Designing a minibinder against a Rieske domain-containing protein from Apibacter

Target sequence: MIKKNINLFLFFLIFSLFTHCTNGDKTISCFPNTSINVALDLGLPSNQNLASINGYVYVPAGPLSGTRGLIVINTSQGFVAYDRNAPHICPSESSTLEVVDDFYILCPDDGAQWLFNGQPIGDKAAGRPPKSYPAQLIGNMVYINYN

Starting minibinder: GIVLLIIEFTVLQKISEEQEEEIMQKIRRILHKLLGDEIEQEIKKAKPGIFILYVKVKKEKGEETFNVAIALIDFVTRKMGLSFEYEFEVEDLN

Predicted starting complex, target first:
Amino acid sequence: MIKKNINLFLFFLIFSLFTHCTNGDKTISCFPNTSINVALDLGLPSNQNLASINGYVYVPAGPLSGTRGLIVINTSQGFVAYDRNAPHICPSESSTLEVVDDFYILCPDDGAQWLFNGQPIGDKAAGRPPKSYPAQLIGNMVYINYN
Amino acid sequence: GIVLLIIEFTVLQKISEEQEEEIMQKIRRILHKLLGDEIEQEIKKAKPGIFILYVKVKKEKGEETFNVAIALIDFVTRKMGLSFEYEFEVEDLN
């Protein structure tokens, strides 16, 4: 007959295994959940603007580039890739983000605005930056990958 | 509360009076377009190539407004092939 032992060492240590489960994603619930897998060749004429600081391109919508496409920007802090779906309202043609004056990002639907580093300008986006995806320059290619 | 942002920036290259006016007009126009109803702004030339941008804004918007102003100065100067240095002060206006 096996004797059962009372073990007082069993603490709630299981909870400490999930120490960091935050996603910095501040998009609304109707925001599309898509995989991103895009490669941009800086040697192509269509991508030449990405060679200069504050240069940008639009990536067309597609199965691996978001339902409204991307804005990819060469910032002084590195390349950034933003989903063109606005982070704060449900997707539509009128809420598709645009670059204005080569300087800032605009949601045409409500006039929400952001700097290229994702900082909101004013209160219309309720503190939500555009949804960003990892972007890396490797050689002459900008790779954007998100699952 | 209201704060006064005082941003003095110096263009490092020699530039003409025409270029000085272009810098000021572009900053004035774009800053108004972005923040128009939420700020009061004035930009002046203090000396050749040295400018002072004054911005009154709600205290809770001070950091945001400062970041917009610096980004805008950088954008305008870089577009013209210029570089700059800056200093700033913040005054609390009762």

The target site combines hydrophobic residues (Ile53, Phe103, Tyr104, Leu115, Ile121), polar ones (Gln113, Gln119) and charged ones (Asp101, Asp102, Asp123, Lys124). The binder meets it with helix 1, the following loop and helix 2. All structures and binding effects here are computed, not measured in a laboratory. Each step alters the running best, initially the starting design.

Step 1. Does Ala71Tyr leave binding intact? Result: No, predicted binding is greatly impaired. In helix 2, tyrosine lies against the target's Phe103 and Leu115 just as alanine does, but the binder shifts, suggesting too little room for a ring.

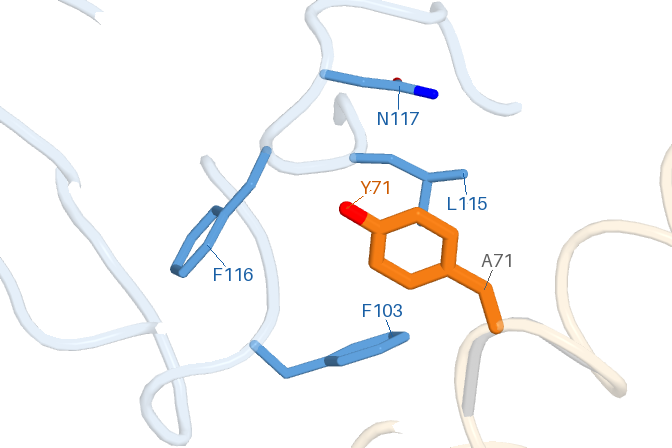
Ala71Tyr near Phe103 and Leu115, with the old side chain gray, the new one orange and target residues blue. Throughout, dashed lines are the polar contacts of just the one model drawn; the text goes by what most predictions agree on, which may be fewer bonds.

Step 2. Will the target be bound less tightly after Leu35Asp? Result: No, far more tightly in the prediction. This loop position gives up the target's Ile121, meets its Gly122 and Lys124, and forms a backbone hydrogen bond to its Gln113. The binder resettles, and its Lys33 backbone also bonds to that glutamine. An acid plausibly suits the nearby lysine better than leucine does. This becomes the running best.

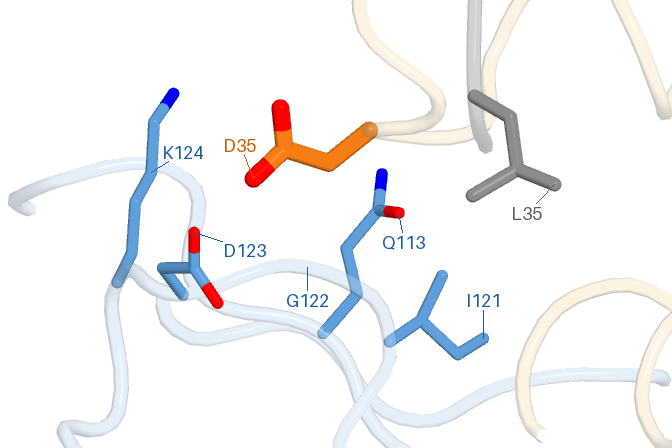
Leu35Asp with the target's Gln113, Ile121, Gly122 and Lys124.

Step 3. Does Lys33Tyr tend to improve or spoil binding? Result: It is predicted to spoil it badly. This helix 1 position keeps its backbone bond to the target's Gln113 but loses its packing and salt bridge with the target's Asp101. The missing positive charge is the likely cause.

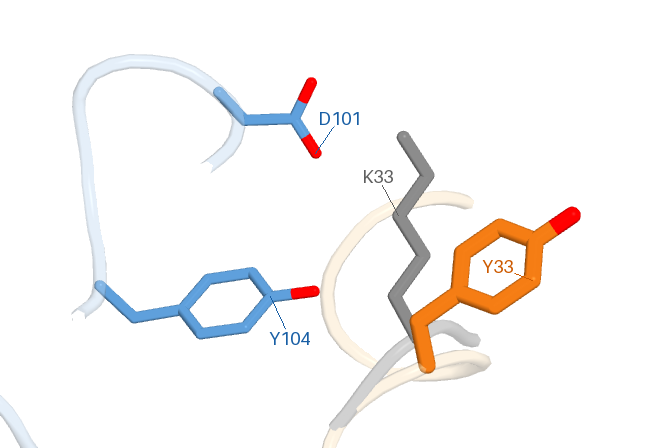
Lys33Tyr with the target's Asp101 and Tyr104.

Step 4. Is binding enhanced by Phe88Tyr? Result: No, predicted binding is essentially unaltered. On strand 4, phenylalanine only grazes the target's Ile2 and Lys3, and tyrosine finds no lasting partner, so the hydroxyl seems to have little to do. The change is not kept.

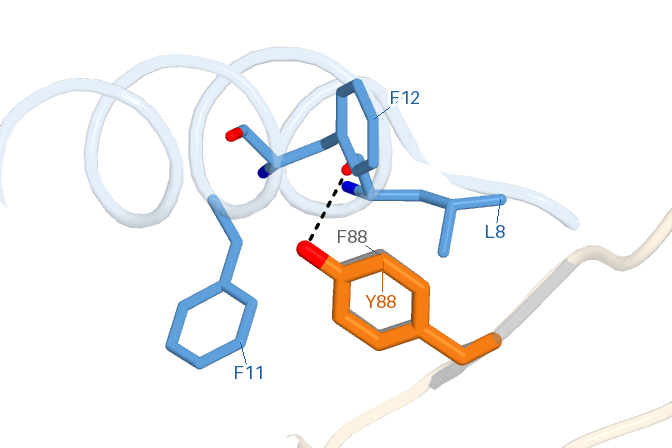
Phe88Tyr near the target's Leu8, Phe11 and Phe12.

Step 5. Do Ile30Leu, Glu63Trp and Phe88Tyr together make a stronger binder, a weaker one, or no difference? Result: A weaker one, by prediction. Leu30 in helix 1 still touches the target's Asp101 but loses its Phe103, although the binder's Leu34 regains that ring. Position 63 stays clear of the target either way. Since Phe88Tyr alone is neutral, suspicion falls on the other two changes.

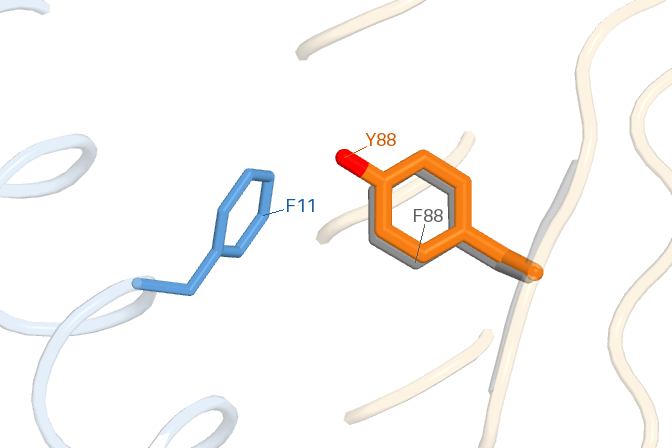
Phe88Tyr near the target's Phe11.

Step 6. Do Lys61Glu, Lys79Arg and Glu89Ser leave binding intact? Result: No, they severely impair modelled binding. In helix 2, position 61 exchanges a salt bridge with the target's Asp123 for a close like charge, while Arg79 preserves the bridge to the target's Asp102. Position 89 loses only a glancing contact, and the binder moves. Repulsion is the likeliest cause, though it is not tested alone.

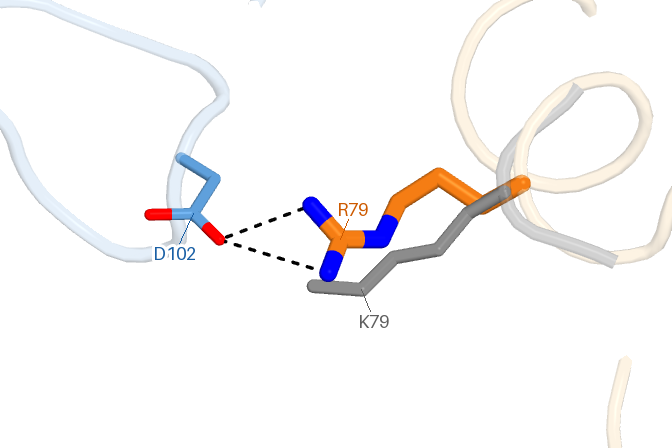
Lys79Arg with the target's Asp102.

Step 7. Will the target be bound less tightly after Lys26Glu, Glu64Pro and Phe75His? Result: No, it is expected to be bound more tightly. In helix 2, His75 retains phenylalanine's packing on the target's Asp102 and Phe103 and adds a hydrogen bond to the backbone of its Asp101. Position 64 trades a bond to the target's Gly122 for a backbone bond to its Gln119. Position 26 makes no steady contact. The binder shifts, its Leu34 regaining the target's Phe103 and its Lys79 losing the salt bridge. A ring that can hydrogen-bond plausibly suits this acidic edge, but the credit cannot be divided. All three changes enter the running best.

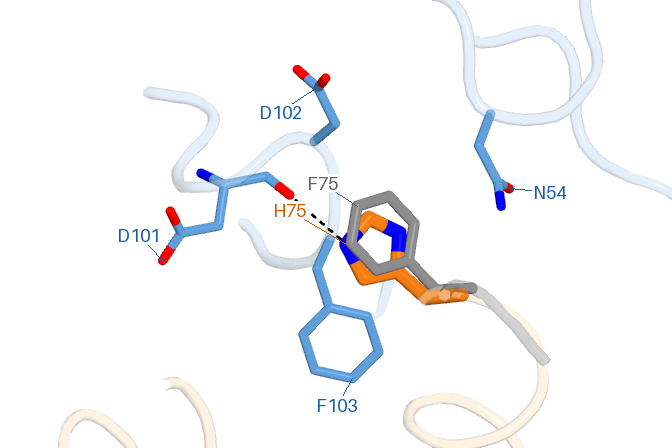
Phe75His with the target's Asp101, Asp102 and Phe103.

Step 8. Does Asp37Ala tend to improve or spoil binding? Result: It seems to do neither in the model. Alanine removes a loop charge lying near the target's Asp123, but the binder's Asp35 swaps its salt bridge with the target's Lys124 for simple packing. The effects may cancel, and Asp37 stays.

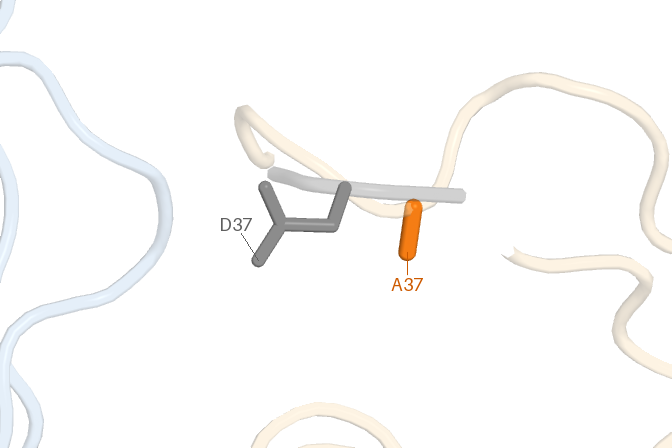
Asp37Ala, with no target residue close enough to draw.

Step 9. Is binding enhanced by Leu72Phe? Result: No, predicted binding is greatly diminished. Both side chains rest on the target's Phe103 from helix 2, but with phenylalanine the binder moves and its Leu34 loses the target's Ile121. Leucine's shape appears to matter as well as its hydrophobicity.

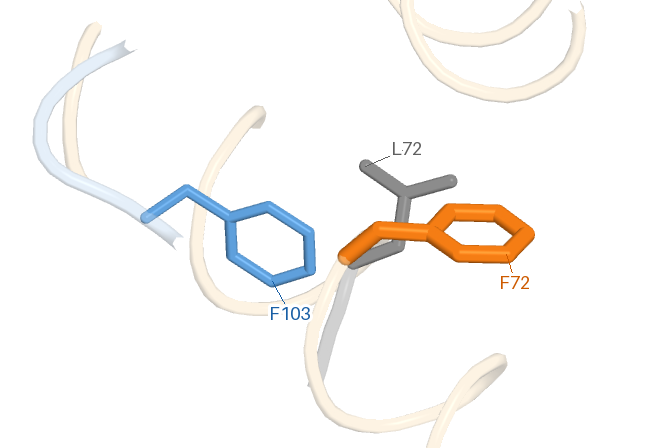
Leu72Phe with the target's Phe103.

Step 10. Does Leu34Thr give a stronger binder, a weaker one, or no change? Result: No appreciable change is predicted. The shorter loop residue keeps the target's Tyr104 but lets go of its Phe103 and Ile121, and the binder's Lys33 loses its backbone bond. The contacts do not explain why this costs so little. Leu34 stays.

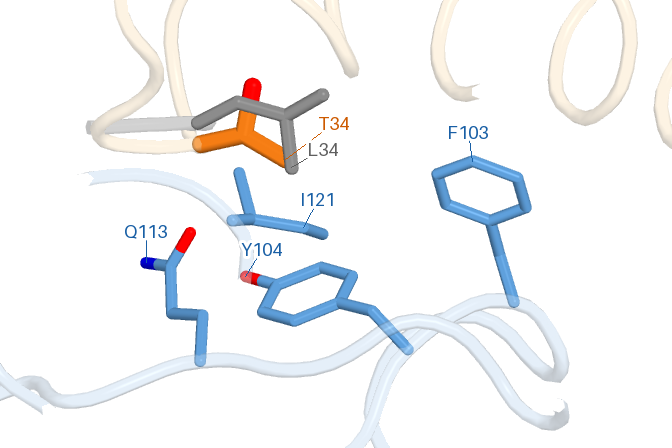
Leu34Thr with the target's Phe103, Tyr104, Gln113 and Ile121.

Step 11. Does Leu72Arg leave binding intact? Result: No, computed binding is badly impaired. Leucine packs against the target's Phe103, whereas with arginine the binder cannot be placed reliably. A long, charged side chain probably fits this hydrophobic spot poorly.

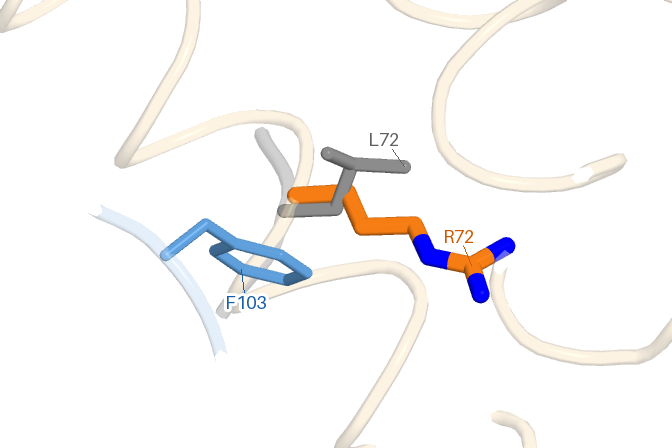
Leu72Arg with the target's Phe103.

Step 12. Will the target be bound less tightly after Arg29Lys, Ala71Gly and Arg78Met? Result: Yes, far less tightly in the model. Position 29 in helix 1 loses its salt bridge to the target's Asp101. In helix 2, Gly71 leaves the target's Leu115 and only brushes its Phe103, while Met78 scarcely reaches its Ile53, on which arginine packs. The binder shifts, and any of these losses could be responsible.

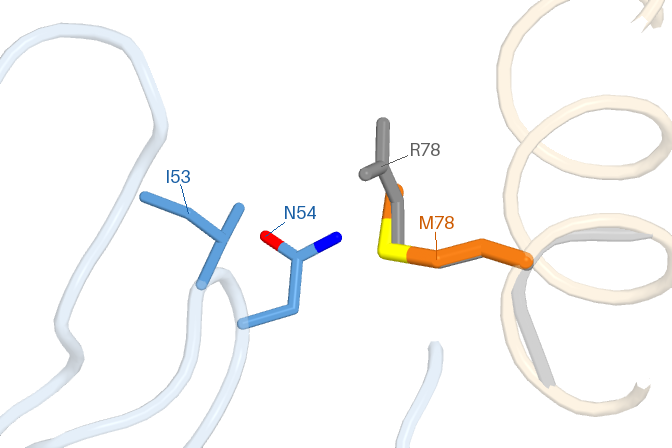
Arg78Met near the target's Ile53 and Asn54.

Step 13. Do Arg29Lys, Pro64Ile and Leu72Asn tend to improve or spoil binding? Result: They are predicted to spoil it severely. The original residues engage the target's Asp101, Gln119 and Phe103 respectively, but the variant has no dependable placement. Losing Leu72 is a plausible cause given steps 9 and 11, though the other changes may contribute.

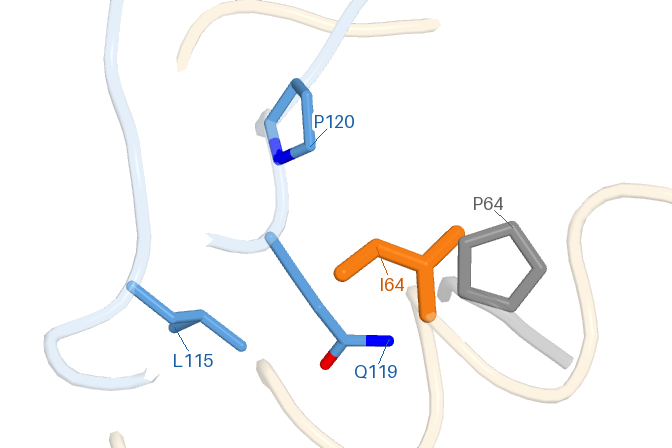
Pro64Ile near the target's Leu115, Gln119 and Pro120.

Step 14. Is binding enhanced by Val68Ile? Result: No, modelled binding is about the same. This helix 2 position keeps the target's Leu115 and now reaches its Ile121 too. There is apparently room for the extra carbon but little reward, so Val68 stays.

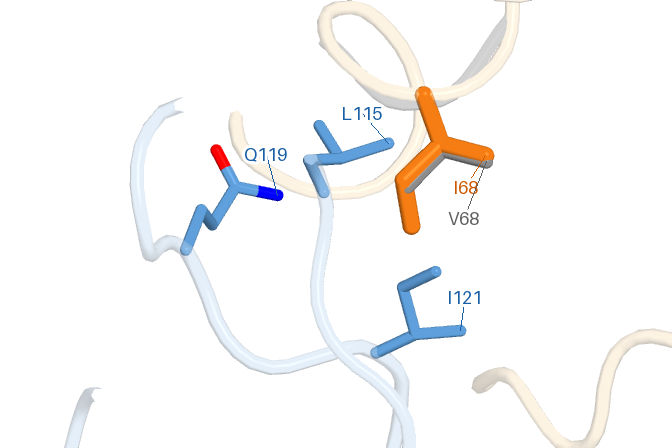
Val68Ile with the target's Leu115, Gln119 and Ile121.

Step 15. Do Pro64His, His75Arg and Arg78Trp make a stronger binder, a weaker one, or no difference? Result: A much weaker one is predicted. His64 touches the target's Gln119 without the backbone bond, and Trp78 only skims its Ile53. Arg75 trades the bond to the target's Asp101 backbone for bonds to its Asn54 and Asp102 backbone, and also reaches its Phe116. These new contacts apparently fail to compensate, and no single change can be blamed.

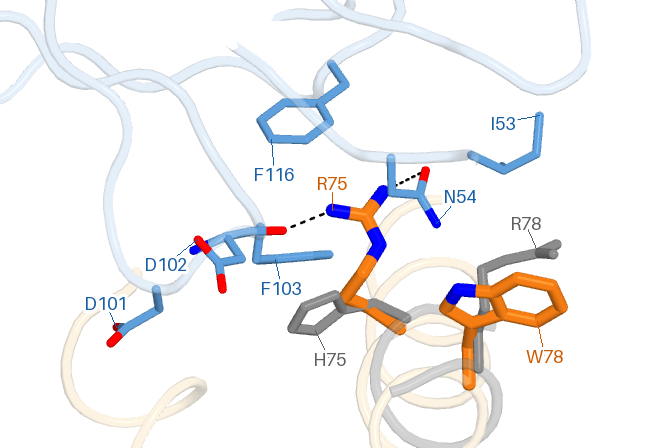
His75Arg and Arg78Trp with the target's Ile53, Asn54, Asp101, Asp102, Phe103 and Phe116.

Step 16. Do Leu34Gln, Asp35Glu and Arg78Glu leave binding intact? Result: No, expected binding falls steeply. Gln34 loses the target's Phe103, Glu35 loses both the backbone bond to its Gln113 and the bridge to its Lys124, and Glu78 loosens from its Ile53 as the binder shifts. Since position 34 tolerates threonine, the other two changes are more suspect. Glutamate may be too long for position 35.

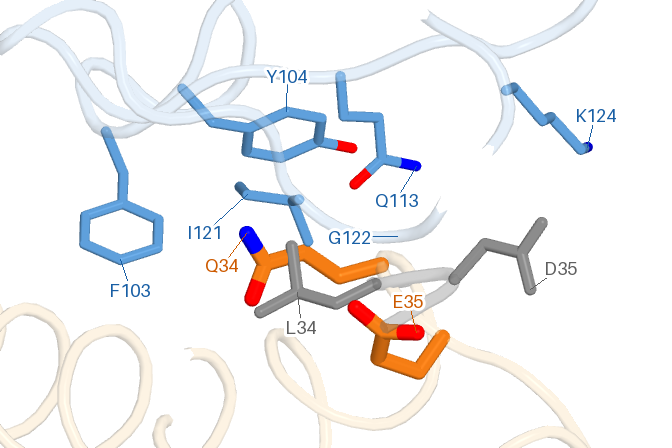
Leu34Gln and Asp35Glu with the target's Phe103, Tyr104, Gln113, Ile121 and Lys124.

Step 17. Will the target be bound less tightly after Pro64Ala? Result: No, about equally tightly by prediction. Alanine preserves the backbone bond to the target's Gln119, so proline's ring seems dispensable. The running best is unchanged.

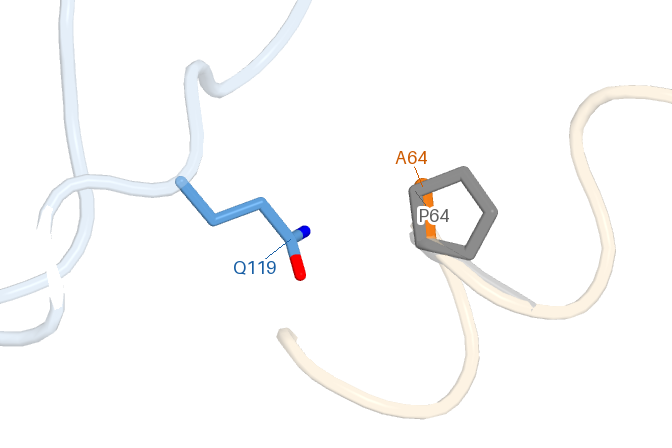
Pro64Ala with the target's Gln119.

The best design overall comes from step 7 and carries Lys26Glu, Leu35Asp, Glu64Pro and Phe75His. It is predicted to bind far better than the start, with a confidently modelled interface.

Final minibinder: GIVLLIIEFTVLQKISEEQEEEIMQEIRRILHKLDGDEIEQEIKKAKPGIFILYVKVKKEKGEPTFNVAIALIDHVTRKMGLSFEYEFEVEDLN

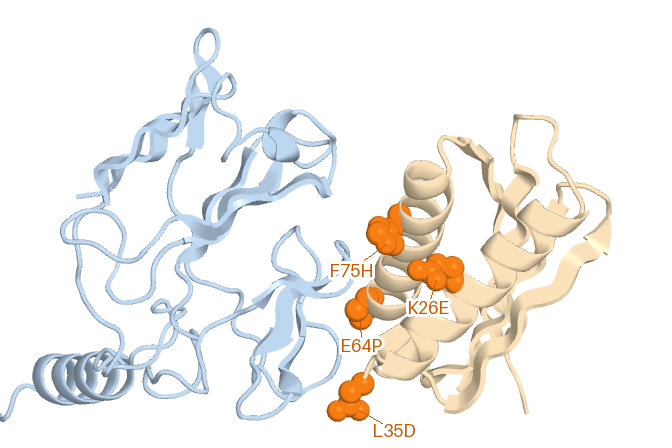
The final complex, with the target pale blue, the binder pale orange and changed side chains as orange spheres.

What does this target want? The predictions favor a close hydrophobic fit around its Phe103 and Leu115, supplied by the binder's Ala71, Leu72 and probably Ile30, with valine or isoleucine at 68. Around that patch they favor complementary charges: binder Lys33, and probably Arg29, facing target Asp101, and probably binder Lys61 facing target Asp123. Aspartate at binder position 35, beside the target's Gln113 and Lys124, brings the clearest gain.

Evidence from combined changes also favors binder His75 beside the target's acidic loop, Arg78 against its Ile53, and a compact residue at 64, where alanine matches proline. Binder positions 34, 37 and 88 tolerate the single changes tried. The predictions argue against a bulky ring at 71, replacing Leu72, removing the charge at 33 and, less certainly, placing an acid at 61.